Mutating a minibinder against a DUF971 family protein from Collimonas

The target sequence is: MKQVDTLSYLRNSNLLEIIRLDGSCLQITGRKLRLACRCGDCCSDRQQDLPPVDAEPAFKVEAVEAVGSYGIRLFFEDGHNRGIYPWSYLEQIGDMDIERRLPI

The starting binder, 73 residues long, is: GPPPDHIRFRGLTILIPLPPEPGPNYAEEVRRRARRAIRRNIRRLLRQGEISRREGREDFREAMRSVERQLAQ

This is the structural model for those sequences.
Amino acid sequence: MKQVDTLSYLRNSNLLEIIRLDGSCLQITGRKLRLACRCGDCCSDRQQDLPPVDAEPAFKVEAVEAVGSYGIRLFFEDGHNRGIYPWSYLEQIGDMDIERRLPI
Amino acid sequence: GPPPDHIRFRGLTILIPLPPEPGPNYAEEVRRRARRAIRRNIRRLLRQGEISRREGREDFREAMRSVERQLAQ
């Protein structure tokens, strides 16, 4: 059985909201979702220490599709659409502090 | 066709994850989850002043009609 009850994509807020079967809630921004993308291109960019994408359309989710019973695929406004996000990975992204990486 | 997994209105997309194996009450479970998710989101839109109470009732009815159309496929 899946832990997820429903997922809502709130386009106007660029926000993914997951309601779990126990009624608890997880919210993840489109920016966080893009910065956490694990597609081959994004993984390669990180391995090469390329700077992250910084154009606003790259962070805006345009569409969401289910991928069978195990996750979602995201389509960003810059055309990036190769990222698959298993439900368990969405949980991990919710806990990540990816937007507050601070240099000293 | 595949079970319903998309409900769209007012810039929202709601997904209801498919169960691994549909049981004898599959359609009613989908309806239950859909009602809960649609109502939650309409209440948010009402609180934000994005829709009127009349629009919220109409949105709820239309969204549930979409669920029923998808279940009938």
């Amino acid at each position: 059985m899946k832990q997820v009850d429903t997922l809502s994509y709130l386009r106007n807020s660029n926000l993914l909201e997951i309601i779990r079967l126990d009624g608890s809630c997880l919210q993840i921004t489109g920016r966080k979702l893009r910065l956490a993308c694990r597609c081959g291109d994004c993984c390669s960019d990180r391995q090469q220490d390329l700077p992250p994408v910084d154009a606003e359309p790259a962070f805006k989710v345009e569409a969401v599709e289910a991928v069978g019973s195990y996750g979602i695929r995201l389509f960003f406004e810059d055309g990036h659409n190769r990222g698959i996000y298993p439900w368990s990975y969405l949980e991990q992204i919710g806990d990540m502090d990816i937007e507050r990486r601070l240099p000293i | 066709g595949p079970p319903p997994d998309h409900i769209r209105f007012r810039g929202l997309t709601i997904l209801i994850p498919l169960p691994p194996e549909p049981g004898p009450n599959y359609a009613e479970e989908v309806r239950r989850r859909a009602r809960r998710a649609i109502r939650r989101n309409i209440r948010r839109l009402l609180r934000q002043g994005e829709i009127s109470r009349r629009e919220g009732r109409e949105d709820f009815r239309e969204a549930m009609r979409s669920v029923e159309r998808q279940l009938a496929q």

The target site includes strand residues Asp5 to Leu10, Glu17, Ile19 and Val64 to Ala66, loop residues Val4, Gly68 and Ser69, and helical Arg11, Asn12 and Trp87. All structures and binding outcomes here are model predictions, and experiments might show something different. Every mutation is in the binder, and each mutant is built on and compared with the reference, the best design so far. The first reference is the starting binder, which has no reliable placement on the target.

Q: What does p.Ile14Arg do in the binder's second strand, where the isoleucine has no assignable partner?

A: The modelled interaction gets weaker. The binder still lacks a dependable pose, so contacts cannot explain the loss.

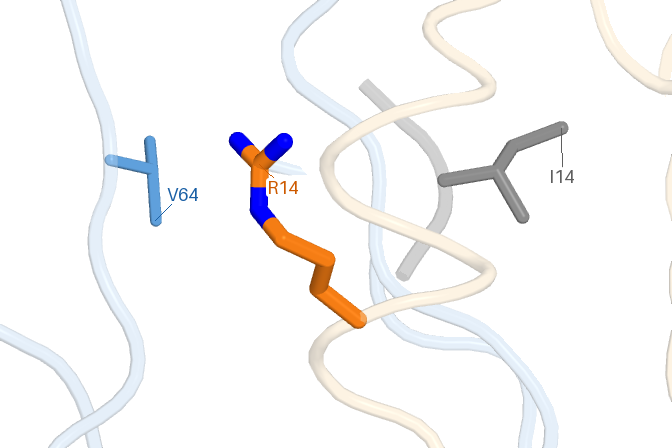
The p.Ile14Arg mutation near target Val64, with the old binder laid onto the new pose, the old side chain gray, the new one orange and target residues blue. In every panel, a dashed line is a polar contact in that particular model; the text follows the consensus of the predictions, so the two can differ.

Q: What about p.Leu12Val/p.Arg33Val/p.Arg40Ile, at one second-strand and two first-helix positions, all without known contacts?

A: This also weakens the modelled interaction. Two positive charges are gone, but with the placement still uncertain, no one mutation can be blamed.

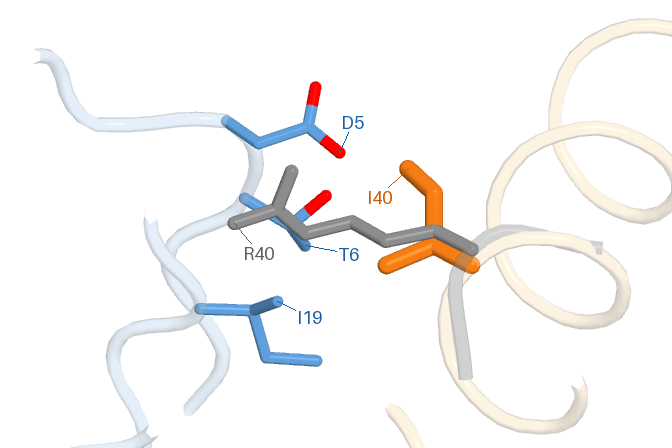
The p.Arg40Ile mutation with target Asp5, Thr6 and Ile19, the old binder laid onto the new pose.

Q: How does p.Arg33Met/p.Arg36Glu/p.Arg40Tyr fare, replacing three helix arginines whose partners are unknown?

A: The modelled interaction is weaker, and no trustworthy pose emerges. Positive charge on this helix face may matter, though that is only an inference.

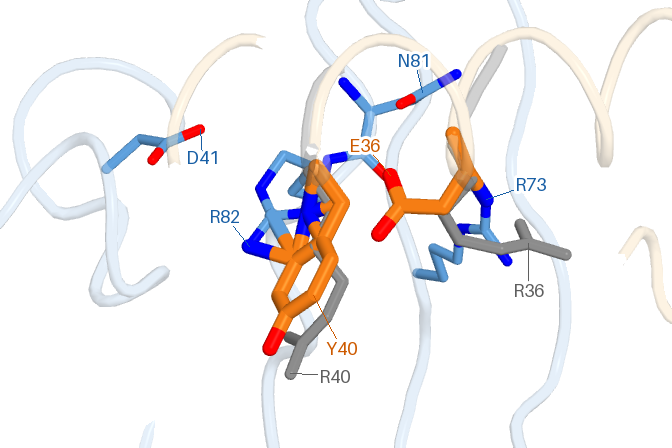
The p.Arg40Tyr and p.Arg36Glu mutations with target Asp41, Arg73, Asn81 and Arg82, the old binder laid onto the new pose.

Q: What follows from p.Asp5Leu, at a first-strand position with no established contact?

A: The modelled interaction gets stronger, and this mutant becomes the reference. The binder now has a defined pose, yet its Leu5 makes no lasting contact with the target. The benefit may be indirect, perhaps because leucine suits a strand better than aspartate does.

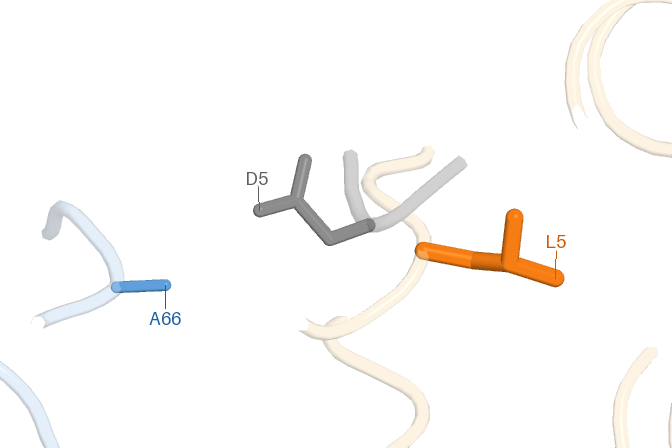
The p.Asp5Leu mutation with target Ala66.

Q: Binder Arg40 forms a salt bridge with target Glu17 and lies against target Ile19. What does p.Arg40His do?

A: It strengthens the modelled interaction and is carried forward. Histidine hydrogen-bonds to Glu17 and keeps the Ile19 contact. A full positive charge seems dispensable here, although these contacts do not explain the gain.

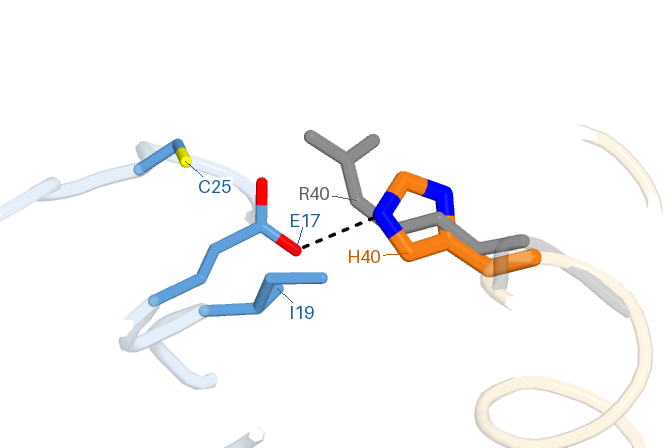
The p.Arg40His mutation with target Glu17, Ile19 and Cys25.

Q: Binder Thr13 and Leu15 rest on target Tyr9 and Leu7, respectively, and pair with their backbones. Binder Arg33 grips target Asp5 by a salt bridge and a backbone hydrogen bond. What happens with p.Thr13Val/p.Leu15Trp/p.Arg33Lys?

A: The modelled interaction gets much weaker, and the pose becomes unreliable. Bulky tryptophan may disturb the strand pairing, but the other two mutations could contribute.

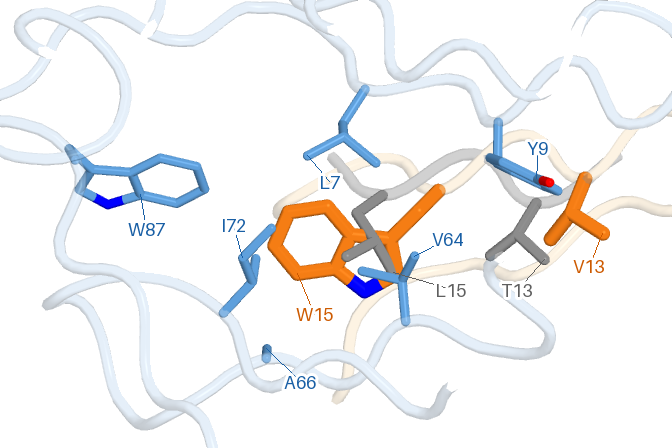
The p.Leu15Trp and p.Thr13Val mutations with target Leu7, Tyr9, Val64, Ala66, Ile72 and Trp87.

Q: In the first strand, binder His6 touches target Ala66 and hydrogen-bonds to its backbone. Does p.His6Tyr make a difference?

A: The modelled interaction is essentially unchanged, so the reference stays. Tyrosine keeps the hydrogen bond and leans on target Glu65, while hydrogen bonds from binder Arg8 to the target Val64 backbone and from binder Glu50 to target Asn12 disappear. Either ring appears to serve.

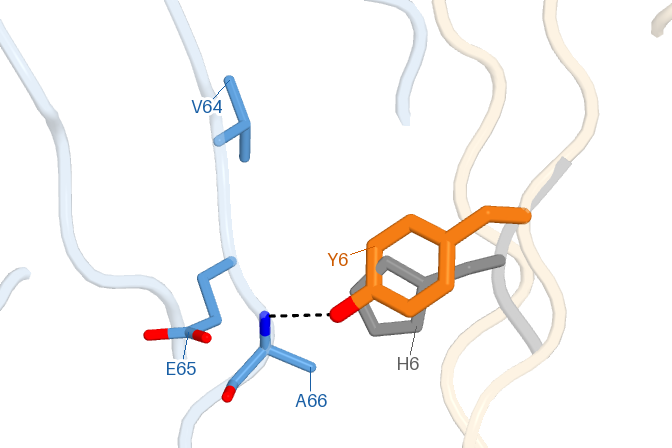
The p.His6Tyr mutation with target Val64, Glu65 and Ala66.

Q: Binder Ile14 grazes target Leu7 and Ser8, Leu15 pairs with that Leu7, and Glu50, in a loop, hydrogen-bonds to target Asn12. What comes of p.Ile14Tyr/p.Leu15Asn/p.Glu50Asp?

A: A far weaker modelled interaction results, with no dependable placement. Polar asparagine is probably a poor neighbour for target Leu7, though its effect is not isolated.

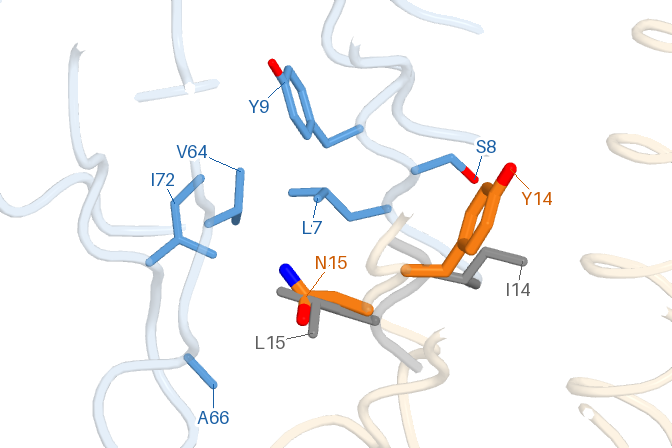
The p.Leu15Asn and p.Ile14Tyr mutations with target Leu7, Ser8, Tyr9, Val64, Ala66 and Ile72, the mutant laid onto the earlier design's pose.

Q: Just past the second strand, binder Pro17 sits against target Val4 and Trp87. What is the effect of p.Pro17Leu?

A: The modelled interaction weakens. Leucine keeps both contacts and adds a backbone hydrogen bond with target Asp5, while binder Arg33 loses its bond to that residue's backbone. Proline's rigid ring may help hold this loop in shape.

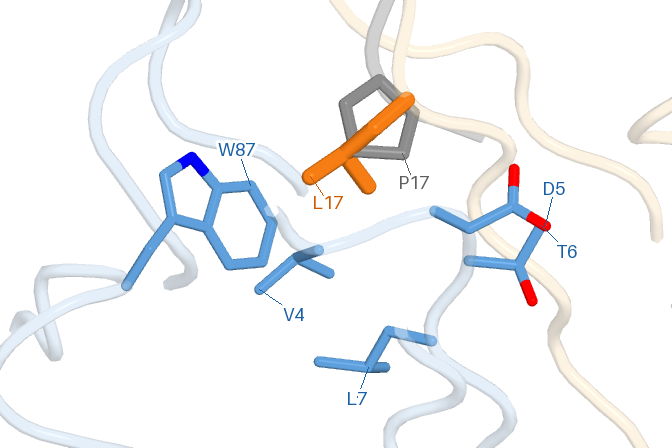
The p.Pro17Leu mutation with target Val4, Asp5, Thr6, Leu7 and Trp87.

Q: Binder Leu15 lies on target Leu7, Arg33 holds target Asp5, and Arg44, in the first helix, touches target Leu10 and forms a salt bridge with target Glu17. Where does p.Leu15Phe/p.Arg33Glu/p.Arg44Ser lead?

A: It leads to a much weaker modelled interaction and an uncertain pose. Glutamate could repel Asp5, serine is probably too short to reach Glu17, and phenylalanine may crowd the strand. Their shares cannot be separated.

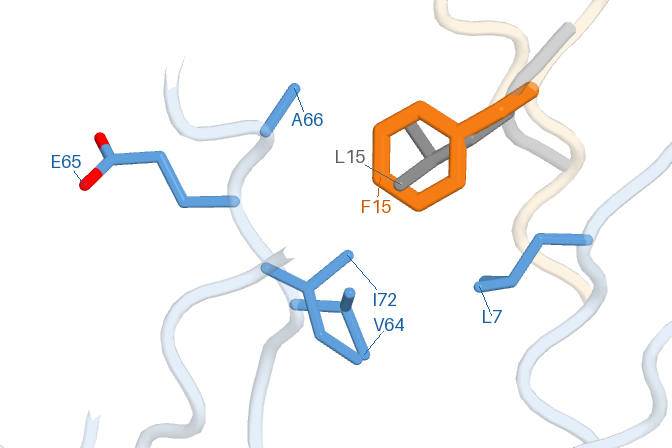
The p.Leu15Phe mutation with target Leu7, Val64, Glu65, Ala66 and Ile72.

Q: From the same helix, binder Asn41 hydrogen-bonds to target Ser8. What does p.Asn41Val bring?

A: The modelled interaction weakens sharply, and the binder loses its settled pose. Valine's side chain cannot hydrogen-bond, and its branching suits helices poorly. Since it is the only mutation, Asn41 looks important.

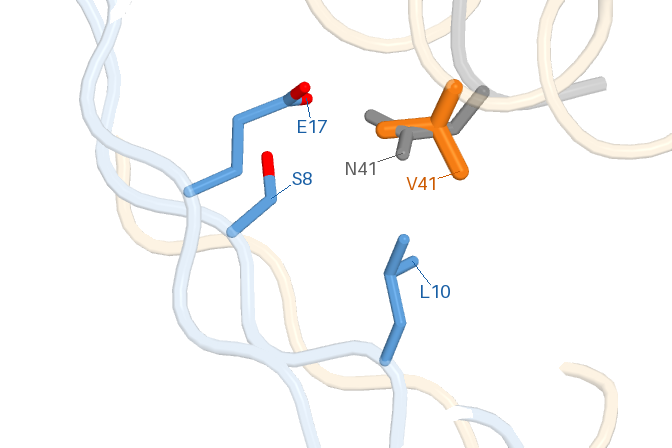
The p.Asn41Val mutation with target Ser8, Leu10 and Glu17.

Q: How does p.Pro17Ile compare with the proline that rests on target Val4 and Trp87?

A: It gives a weaker modelled interaction. Isoleucine retains both partners, touches target Asp5 and hydrogen-bonds with its backbone. As with leucine, added contact seemingly fails to make up for the lost ring.

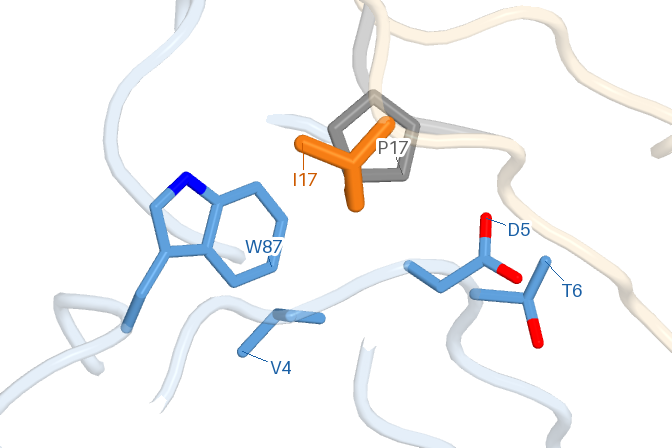
The p.Pro17Ile mutation with target Val4, Asp5, Thr6 and Trp87.

Q: Binder Leu12 touches target Leu10, Leu15 pairs with target Leu7, and His40 meets target Glu17 and Ile19. What happens with p.Leu12Ile/p.Leu15Ile/p.His40Arg?

A: The modelled interaction gets stronger, and all three mutations enter the reference. Binder Ile12 stays on Leu10, and Arg40 restores the salt bridge while still touching Ile19. Binder Ile15 keeps its Leu7 contacts and also reaches target Val64, Glu65 and Ala66. Hydrogen bonds from binder Arg8, Arg33 and Glu50 are lost. Wider packing and isoleucine's preference for strands are plausible causes, especially as histidine earlier did better than arginine at position 40, but no mutant isolates them.

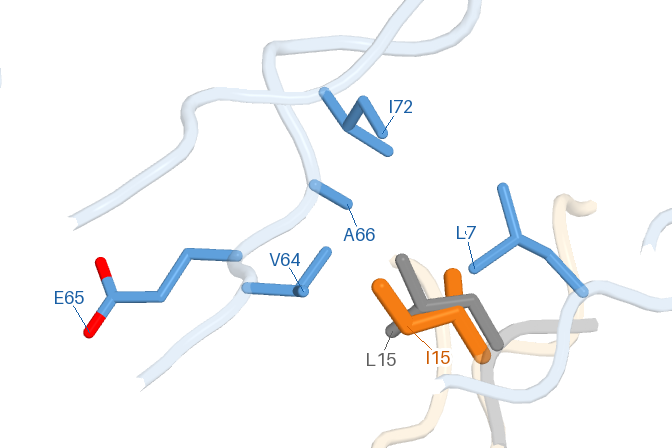
The p.Leu15Ile mutation with target Leu7, Val64, Glu65, Ala66 and Ile72.

Q: In this reference, binder Pro17 still touches target Val4 and Trp87. How does p.Pro17Leu behave here?

A: The modelled interaction is much weaker. Leucine holds the same partners, and binder Ile16 gains contact with target Thr6. The contacts do not explain the drop, which again points to proline's backbone constraint.

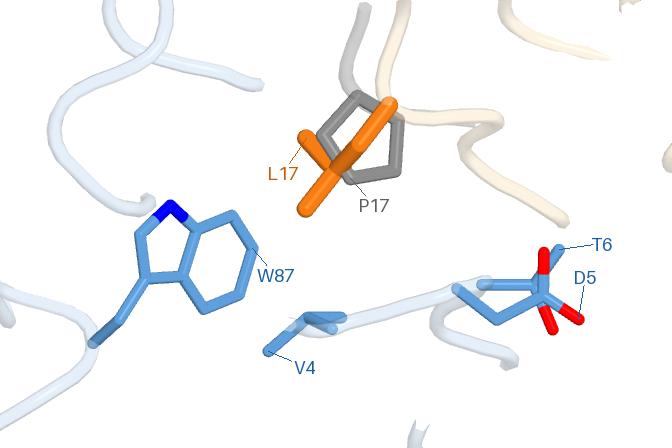
The p.Pro17Leu mutation with target Val4, Asp5, Thr6 and Trp87.

Q: Binder Pro3 and Pro19 sit in loops, with no persistent target contact. What does p.Pro3His/p.Pro19Leu do?

A: The modelled interaction strengthens, and both mutations are kept. Neither new residue steadily touches the target, but binder Ile16 now meets target Thr6, and binder Leu18 settles against target Gly68 and Ser69. Removing one or both prolines may let nearby residues fit more closely.

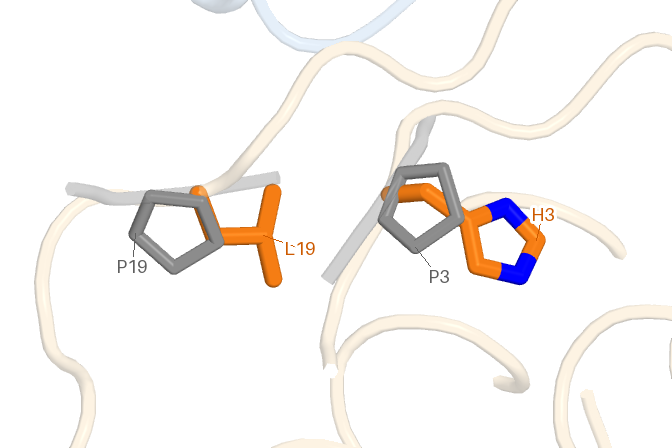
The p.Pro3His and p.Pro19Leu mutations, with no target residue near enough to draw.

Q: Binder Ile12 and Arg44 both touch target Leu10, and Arg44 also pairs with target Glu17. What results from p.Ile12Met/p.Arg44Asn?

A: The modelled interaction becomes far weaker. Methionine still reaches Leu10, whereas asparagine holds on to neither partner. Losing arginine's reach and charge is the likelier cause, consistent with the earlier serine mutant, though neither tests position 44 alone.

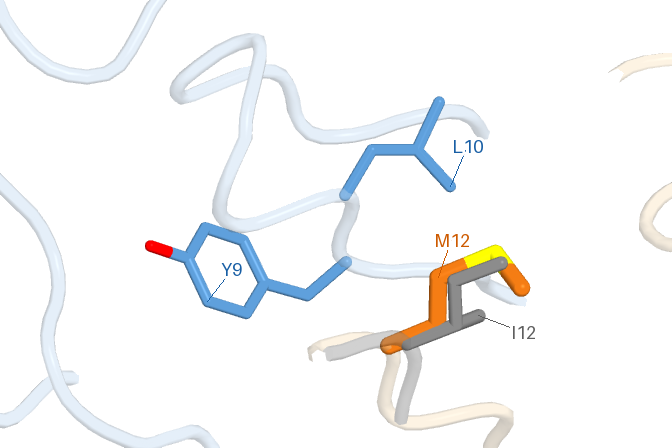
The p.Ile12Met mutation with target Tyr9 and Leu10.

Q: In the first strand, binder Arg8 now only brushes target Val64. Does p.Arg8Ile matter?

A: The modelled interaction stays about level, and the reference stands. Isoleucine makes no stable target contact, suggesting that this position contributes little.

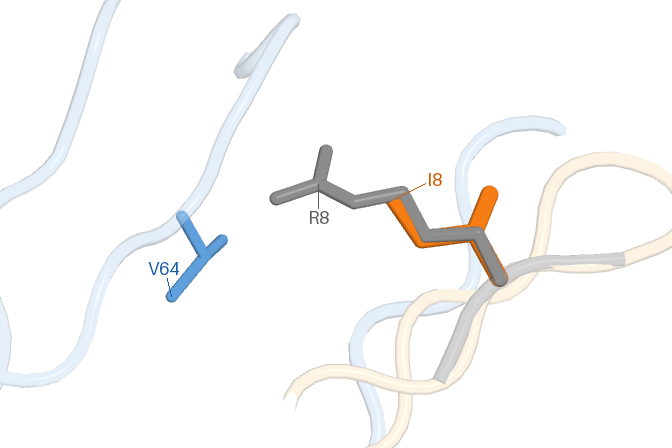
The p.Arg8Ile mutation with target Val64.

Q: Among the binder's loop residues, Pro4 lies against target Ala66, and Gly11 shares a backbone hydrogen bond with target Arg11. What about p.Pro4Asp/p.Gly11Leu?

A: The modelled interaction gets weaker. Both old contacts survive, while aspartate also touches target Gly68 and leucine rests on target Arg11. The contacts offer no explanation, though the loops may prefer the distinctive backbone shapes of proline and glycine.

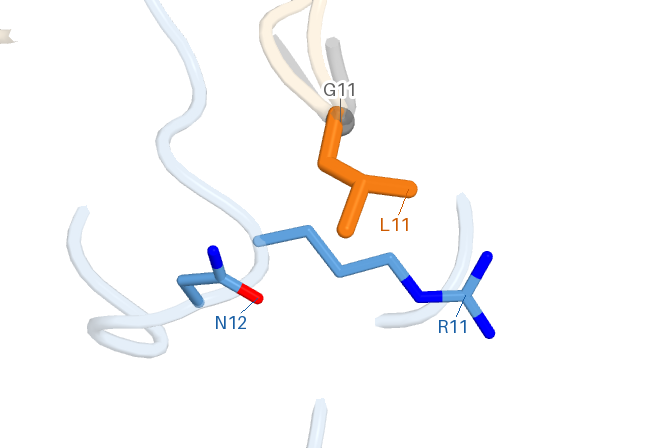
The p.Gly11Leu mutation with target Arg11 and Asn12.

The best design overall carries p.Pro3His/p.Asp5Leu/p.Leu12Ile/p.Leu15Ile/p.Pro19Leu, with position 40 back to arginine. Its modelled interaction is far stronger than that of the starting binder, and its interface is predicted with confidence.

Its sequence is: GPHPLHIRFRGITIIIPLLPEPGPNYAEEVRRRARRAIRRNIRRLLRQGEISRREGREDFREAMRSVERQLAQ

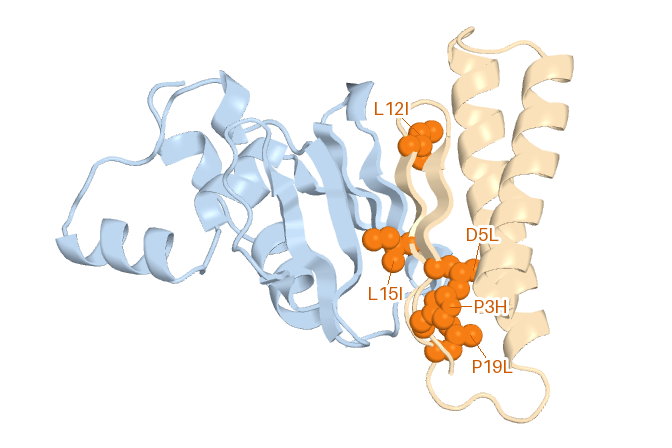
The whole final complex, with the target pale blue, the binder pale orange and side chains that differ from the start as orange spheres.

What does this target want from a binder? The predictions favor a strand that pairs with its own, with binder Gly11, Thr13 and Ile15 bonding to the backbones of target Arg11, Tyr9 and Leu7. Medium-sized aliphatic side chains suit binder positions 12 and 15, against target Leu10 and the patch of Leu7 and Val64 to Ala66. Binder Pro17 belongs against target Trp87, with Ile16 and Leu18 extending the packing, while histidine or tyrosine at position 6 can bond to the target Ala66 backbone.

On the binder helix, the predictions favor Arg33 and Arg36 facing target Asp5, arginine or histidine at 40 and arginine at 44 facing target Glu17, and Asn41 bonded to target Ser8. Away from direct contact, they favor leucine over aspartate at binder position 5, and His3 with Leu19 over the two prolines.

They most clearly disfavor replacing binder Pro17 with leucine or isoleucine, or Asn41 with valine. Less certainly, because these mutations came in groups, they argue against aromatic or polar residues at position 15, stripping the helix of its arginines, and replacing Pro4 and Gly11 together.